# Fitting a minibinder to arsenate reductase ArsC

How does a small protein cover greasy side chains when polar and charged ones stand right beside them? That is the problem posed by a mostly helical site on the arsenate reductase ArsC from Kocuria, where leucine, valine, proline and methionine mingle with histidine and arginine.

Target sequence: MTEQKTDLQNPRVLRQVSEHLADRYAGVFFPELVERCVAESYAGLARQARIPTYLAPMALHGAADRLRALAREQRRPVCQVLFVDDHDTGPAAVAAALLAEHARAAVVARSAGISPGTTLDQHAVRLLAEHGADPAAATPKPLTDPILAAADWVIVLGTHELGPIEEGTHCQSWPAQDLLGTAQDTDGGTGVTAELETRVQALWLEITAGAGSEPVREQA

The binder has 64 residues and meets the site with two helices and their connecting loop.

Starting sequence: SKRDALMSLMLDVMDFLMPRLLKEMRKDGFDEDDPSEEDEEFLNSFFENFFKFFQKKEEEIDNQ

Here is the predicted structure of the unmutated complex.
């Protein structure tokens, strides 16, 4: 059977690879960019391959490698901070929103879960809105190598061990107990604890101290 | 579904294995932009066995 360059299986495989990588890069890249990287990697390989069985694995690798490099480039112009907890349904997402509120455009703050939940906790939805984050954009995301590669700072809420951390990435662990407080805290209406606020402020001060150097002007 | 989970697992494992496989092949002079016939035969054989493994797992799901 003579294969055409556009075998019907190839479009399905590329879709599956693209969906796989888009899930891994959720919160880092839009799915459309991921799809383009996969398609470009595959097309380049398909023009030269004699036997196509390894094309999908190689296209996945090539796209993933390119996306990893792009994620690292994003670190240079803006400090990227990643908060990690079990499920990405509350504390990490709220911590990210609090940091973004303090730092505004100086920081890109993200969250991820070791075993991501399905939806945000209702208390977290309210806190995100109160601190300027769109709850619809804060869907629980898995902790993946691409999200780690994009980060300049990784803050673990709890005692989870992460995989290998790249050189130059700052890593901290914070105690996980009751960081969001309870819905019964009617005095301030915030629902976050003084401990979380204090830790986020301290982190912001560390980031500004480490990022106090001006951008390299030799490029201009 | 069980099939979707198996596909996701297969892709995760493939994503884990490929950079490690390529690192070893590069020690022997592999050029992924212009692979030799021998390198392509090795890669195709490797992934034929890889896909057969997941095909067997898929058949186990179908038999439940």
């Amino acid at each position: 059977m003579t294969e055409q360059k556009t075998d019907l299986q190839n479009p399905r495989v590329l879709r599956q690879v693209s969906e796989h990588l888009a899930d891994r890069y959720a919160g880092v890249f839009f799915p459309e960019l991921v799809e383009r990287c996969v398609a470009e990697s595959y097309a380049g390989l398909a023009r030269q391959a004699r036997i196509p069985t390894y094309l999908a694995p190689m296209a996945l690798h090539g796209a993933a490698d390119r996306l990893r490099a792009l994620a690292r480039e994003q670190r240079r112009p803006v400090c990227q901070v990643l908060f990690v907890d079990d499920h990405d349904t509350g504390p990490a997402a709220v911590a990210a929103a609090l940091l973004a509120e303090h730092a505004r455009a100086a920081v890109v703050a993200r969250s991820a879960g070791i075993s991501p939940g399905t939806t945000l906790d209702q208390h977290a939805v309210r806190l995100l809105a109160e601190h300027g984050a769109d709850p619809a954009a804060a869907t629980p995301k898995p902790l993946t190598d691409p999200i780690l590669a994009a980060a300049d700072w990784v803050i673990v809420l709890g005692t989870h061990e992460l995989g290998p951390i790249e050189e130059g990435t700052h890593c901290q662990s914070w105690p996980a107990q009751d960081l969001l407080g309870t819905a019964q805290d009617t005095d301030g209406g915030t629902g976050v604890t003084a401990e979380l606020e204090t830790r986020v402020q301290a982190l912001w001060l560390e980031i500004t101290a480490g990022a106090g150097s001006e951008p390299v002007r030799e490029q201009a | 579904s069980k099939r979707d989970a198996l596909m996701s697992l297969m892709l995760d494992v493939m994503d884990f294995l490929m950079p490690r496989l390529l690192k070893e092949m590069r020690k022997d002079g592999f050029d992924e932009d212009d692979p030799s016939e021998e390198d392509e035969e090795f890669l195709n054989s490797f992934f034929e066995n890889f896909f057969k493994f997941f095909q067997k797992k898929e058949e186990e799901i179908d038999n439940q």

Each round mutates the baseline, meaning the best design so far. All structures and binding outcomes here are computer predictions, with nothing measured at the bench.

## Round 1: Leu11Lys

Problem: Leu11, in the binder's first helix, rests against target Gln16, Val17 and His20. What does lysine do here?

Solution: Computed binding drops sharply, and no reliable bound arrangement emerges. Burying a charge in this patch is probably costly. Leucine stays.

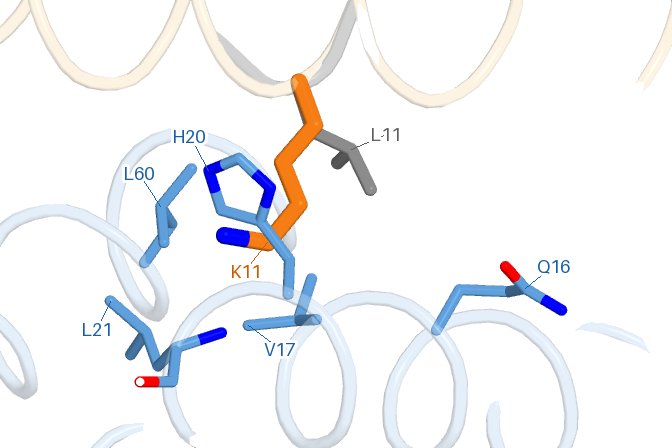
Leu11Lys overlaid on the baseline pose, with the old side chain gray, the new one orange, and target Gln16, Val17, His20, Leu21 and Leu60 blue. In every panel, a dashed line is a polar contact in that particular model; the text counts only contacts that most of the models share.

## Round 2: Leu43Val

Problem: In the binder's second helix, Leu43 leans on target Tyr54. How does valine compare?

Solution: The variant is a far poorer predicted binder and cannot be placed with confidence. Valine may be too short to reach the ring, and it favors helices less than leucine does. The baseline holds.

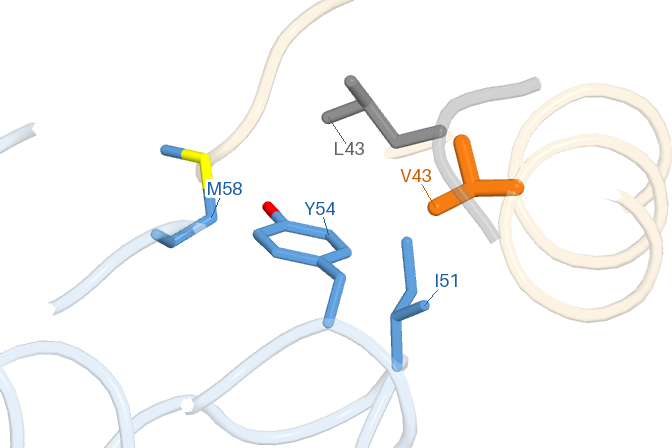
Leu43Val beside target Ile51, Tyr54 and Met58.

## Round 3: Leu11Val

Problem: What happens when the same swap is made at binder Leu11, against target Gln16, Val17 and His20?

Solution: It is predicted to improve binding greatly, and Val11 enters the baseline. Valine keeps all three partners, while binder Met7 gains target Arg12 and binder Met10 gains target Val13. The smaller side chain may let the helix settle closer, even though binder Arg3 now approaches the similarly charged Arg12.

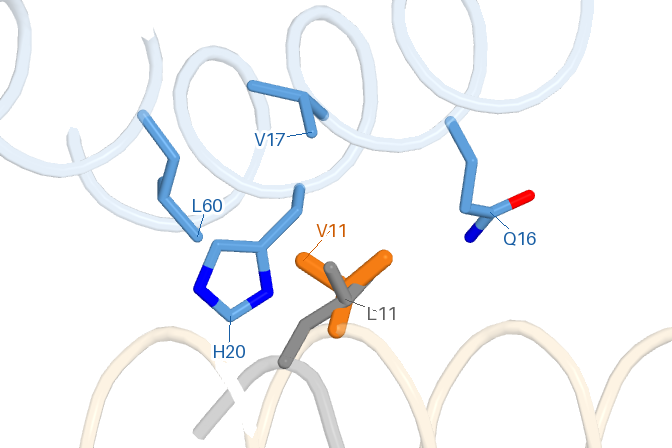
Leu11Val among target Gln16, Val17, His20 and Leu60.

## Round 4: Val11Phe

Problem: The binder's new Val11 touches target Gln16, Val17 and His20. How does an aromatic ring fare there?

Solution: This design is predicted to bind much more weakly, so valine remains. Phenylalanine meets the same residues, but binder Met7 loses target Arg12 and Gln16. The ring plausibly props the helix away from the surface.

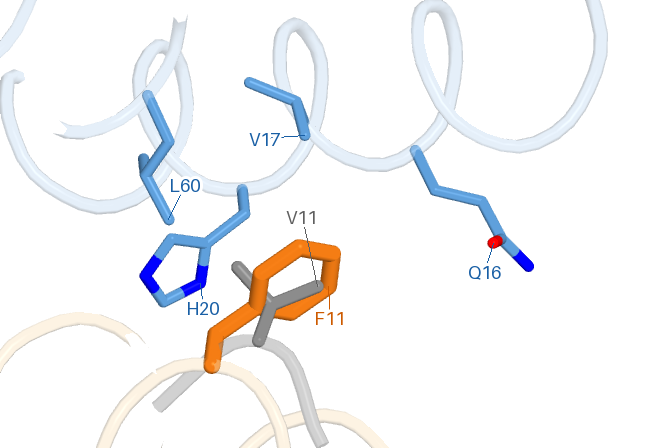
Val11Phe among target Gln16, Val17, His20 and Leu60.

## Round 5: Glu32Lys

Problem: Glu32, in the binder's loop, only grazes target Met58 and His61. What does reversing its charge do?

Solution: Computed binding goes down, and the mutation is dropped. Lysine just brushes Met58, and binder Asn44 no longer nestles against target Thr53. A positive charge may suit this arginine-bearing site less well, though the contacts offer little explanation.

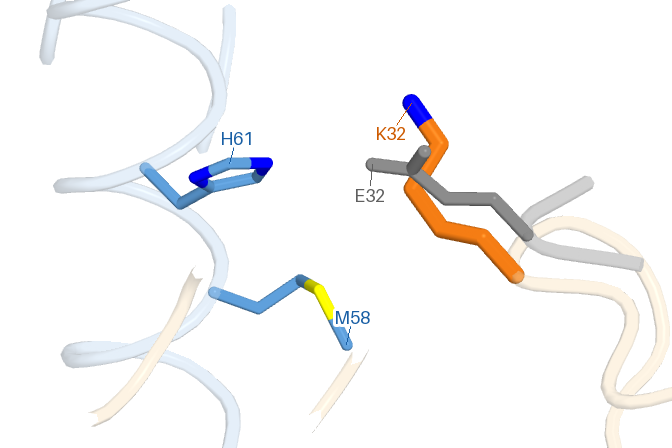
Glu32Lys near target Met58 and His61.

## Round 6: Met18Gly and Leu43Met

Problem: Met18, in the binder's first helix, covers target Pro57, Met58 and His61, while binder Leu43 meets target Tyr54. What follows from changing both?

Solution: The pair is predicted to impair binding severely and is set aside. The binder shifts, with the Gly18 backbone hydrogen bonding to Tyr54 and Met43 touching target Ile51 and Tyr54. Binder Leu22 also loses target Met58. Glycine could both empty the patch and loosen the helix, but the two mutations' effects cannot be separated.

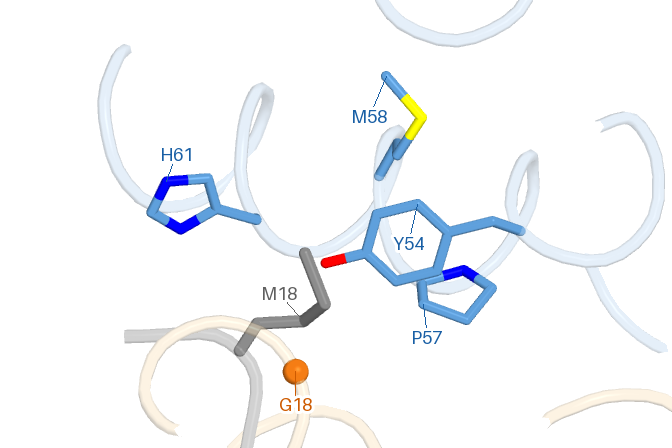
Met18Gly with target Tyr54, Pro57, Met58 and His61.

## Round 7: Asp15Ile and Met18Tyr

Problem: Asp15, in the binder's first helix, has three target partners: a hydrogen bond to His20, a salt bridge to Arg24 and contact with Leu60. Binder Met18 covers target Pro57, Met58 and His61. How do isoleucine and tyrosine serve?

Solution: The result is a much poorer predicted binder with no dependable pose, and the baseline stands. Lost polar bonds, crowding by tyrosine, or both could be responsible.

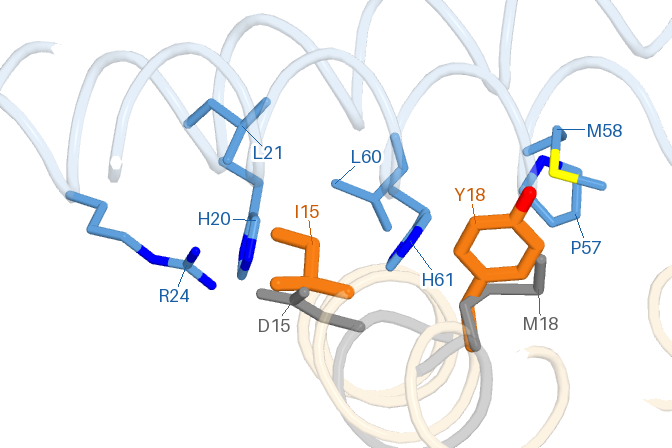
Asp15Ile and Met18Tyr overlaid on the baseline pose, near target His20, Arg24, Pro57, Met58, Leu60 and His61.

## Round 8: Asp12Asn

Problem: Asp12, in the binder's first helix, hydrogen bonds to target His20. Does its charge matter?

Solution: Computed binding is essentially unchanged. Asparagine makes the same bond, suggesting that the charge is dispensable. The baseline keeps Asp12.

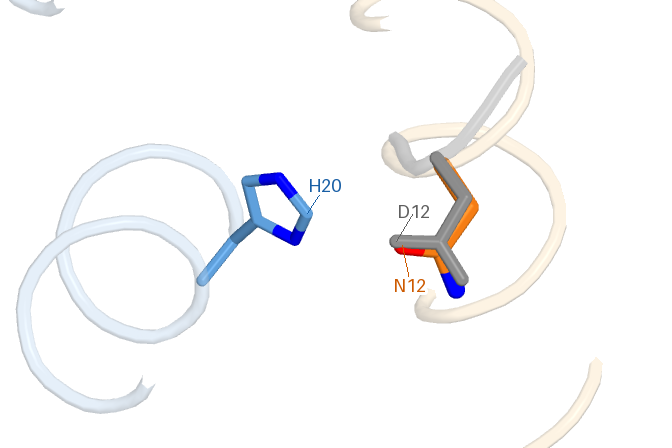
Asp12Asn beside target His20.

## Round 9: Asp33Tyr and Phe51Tyr

Problem: The binder's loop residue Asp33 skims target Gln48, and its second-helix Phe51 lies on target Thr53 and Pro57. What do two tyrosines change?

Solution: Together they give a better predicted binder, and both are carried forward. Tyr33 settles on target Gly44 and Leu45, while Tyr51 moves to target Leu8 and Val13. Binder Met10 gains Leu8 and binder Glu32 gains Leu45, although the hydrogen bond from binder Asp12 to target His20 is among the losses. Wider nonpolar coverage may explain the gain, which cannot be assigned to either mutation alone.

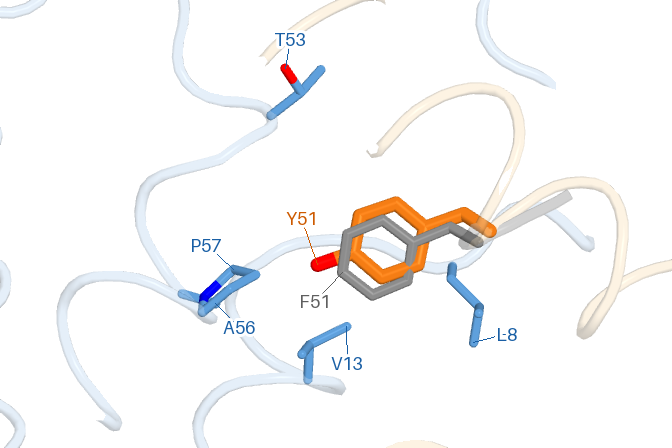
Phe51Tyr with target Leu8, Val13, Thr53, Ala56 and Pro57.

## Round 10: Val11Phe

Problem: Binder Val11 still sits against target Gln16, Val17 and His20. How does phenylalanine behave on the new baseline?

Solution: Computed binding falls steeply, and valine is retained. The ring adds target Leu60, but binder Met7 loses Gln16 and binder Met10 loses target Leu8 and Val13. Again, bulk here seems to displace the preceding stretch of helix.

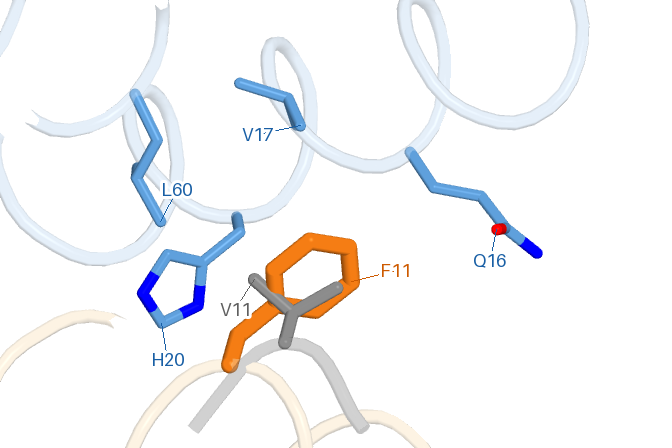
Val11Phe with target Gln16, Val17, His20 and Leu60.

## Round 11: Glu32Lys

Problem: Binder Glu32 now lies against target Leu45 and Met58. What does lysine do in this setting?

Solution: The variant is predicted to bind far more weakly, so glutamate stays. Lysine keeps only Met58, binder Tyr33 loses target Gly44, and binder Pro35 loses its backbone hydrogen bond to target Arg50. The penalty may exceed that of round 5 because the loop is now more engaged.

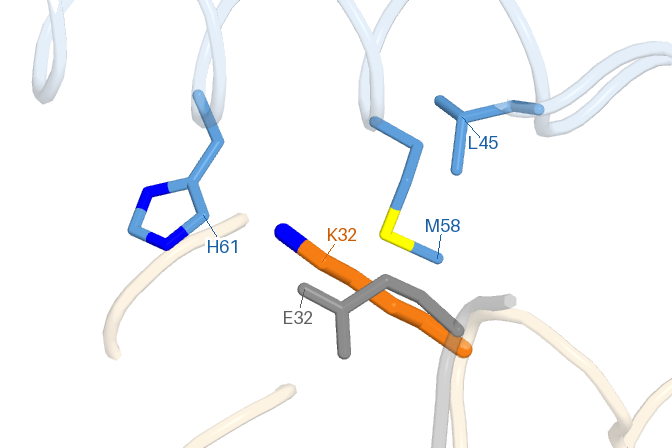
Glu32Lys near target Leu45, Met58 and His61.

## Round 12: Pro19Asp

Problem: Pro19, in the binder's first helix, touches target His61. What if aspartate faces that histidine?

Solution: This is predicted to impair binding heavily and is not kept. Asp19 retains the contact and adds a hydrogen bond to His61, yet binder Met10 leaves target Leu8 and Val13, and binder Asp15 loses its hydrogen bond to target His20. Proline may shape the helix in a way that supports those contacts.

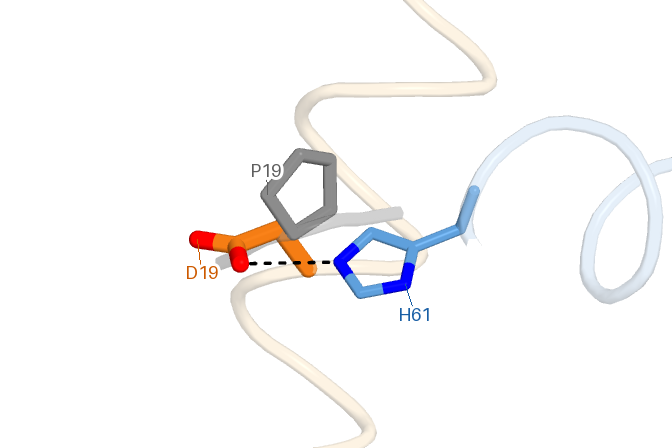
Pro19Asp beside target His61.

## Round 13: Arg26Ala

Problem: Arg26, late in the binder's first helix, makes only glancing contact with target His61. What comes of trimming it to alanine?

Solution: A far poorer predicted binder results, so arginine remains. Alanine has no lasting target contact, and the binder's Glu32, Tyr33 and Pro35 lose links to target Leu45, Gly44 and Arg50, respectively. Arg26 may help position the loop, since its own contact hardly explains the drop.

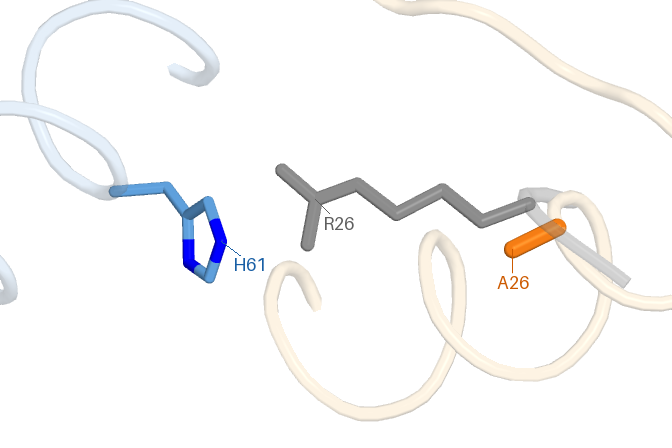
Arg26Ala near target His61.

## Round 14: Val11Phe and Asp34Asn

Problem: Binder Val11 meets target Gln16, Val17 and His20, while Asp34 in the binder's loop has no consistent target partner. How do these mutations combine?

Solution: Computed binding goes down a long way, and neither is adopted. Asn34 brushes target Gln48, while Phe11 adds target Leu60. Binder Met7 and Met10 lose the same contacts as in round 10, pointing to phenylalanine as the likely cause.

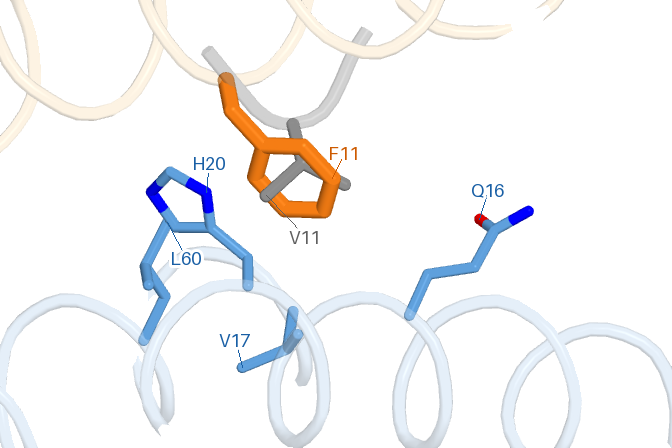
Val11Phe against target Gln16, Val17, His20 and Leu60.

## Round 15: Asp15Tyr and Pro19Asp

Problem: Binder Asp15 engages target His20, Arg24 and Leu60, and binder Pro19 touches target His61. What happens when they become tyrosine and aspartate?

Solution: The design is predicted to bind more weakly, leaving the baseline in place. Tyr15 lies along target Leu60, His61 and Ala64 and hydrogen bonds to target Arg68. Asp19 again bonds to His61, and binder Met10 again loses its partners. The decline is smaller than with Pro19Asp alone, so tyrosine may partly compensate.

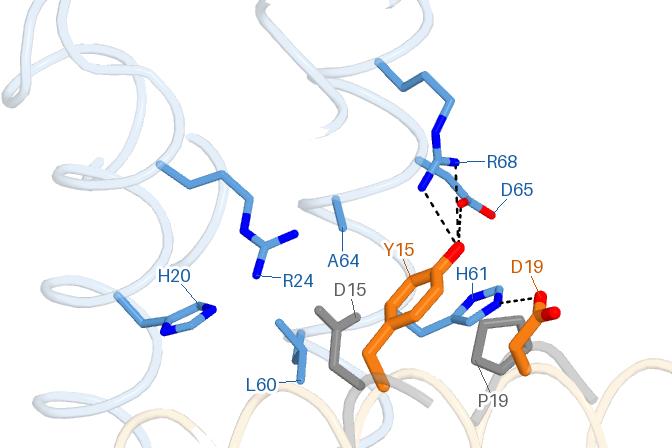
Asp15Tyr and Pro19Asp with target His20, Arg24, Leu60, His61, Ala64 and Arg68.

## What this target wants

The best design comes from round 9. It carries Leu11Val, Asp33Tyr and Phe51Tyr, has a confidently modelled interface, and is a far better predicted binder than the start.

Final sequence: SKRDALMSLMVDVMDFLMPRLLKEMRKDGFDEYDPSEEDEEFLNSFFENFYKFFQKKEEEIDNQ

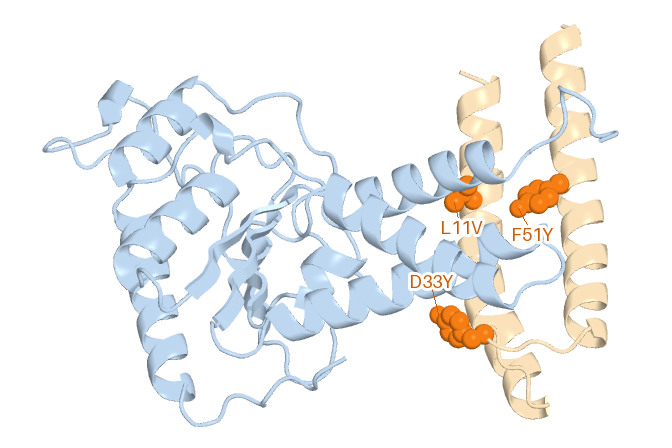
The final complex, with the target pale blue, the binder pale orange and the side chains changed from the start as orange spheres.

On the binder's first helix, the predictions favor a small nonpolar side chain at position 11, where valine beats leucine, lysine and phenylalanine. They favor keeping Met18 and Pro19 by target His61, along with Arg26 despite its scant contact. Binder Asp15 pairs with target His20 and Arg24, though it is never changed alone, and position 12 accepts aspartate or asparagine.

In the binder's loop and second helix, the predictions favor Glu32, tyrosines at 33 and 51 together, and leucine over valine at 43. Binder Glu37 and Glu40 form salt bridges with target Arg50, and binder Phe47 covers target Tyr54 and Pro57, although these three go untested.

The changes predicted to weaken binding are the ones to avoid: bulk or positive charge at 11, lysine at 32, aspartate at 19, and shortening 26 or 43. A new local contact is worth little in these models when the rest of the helix loses its footing.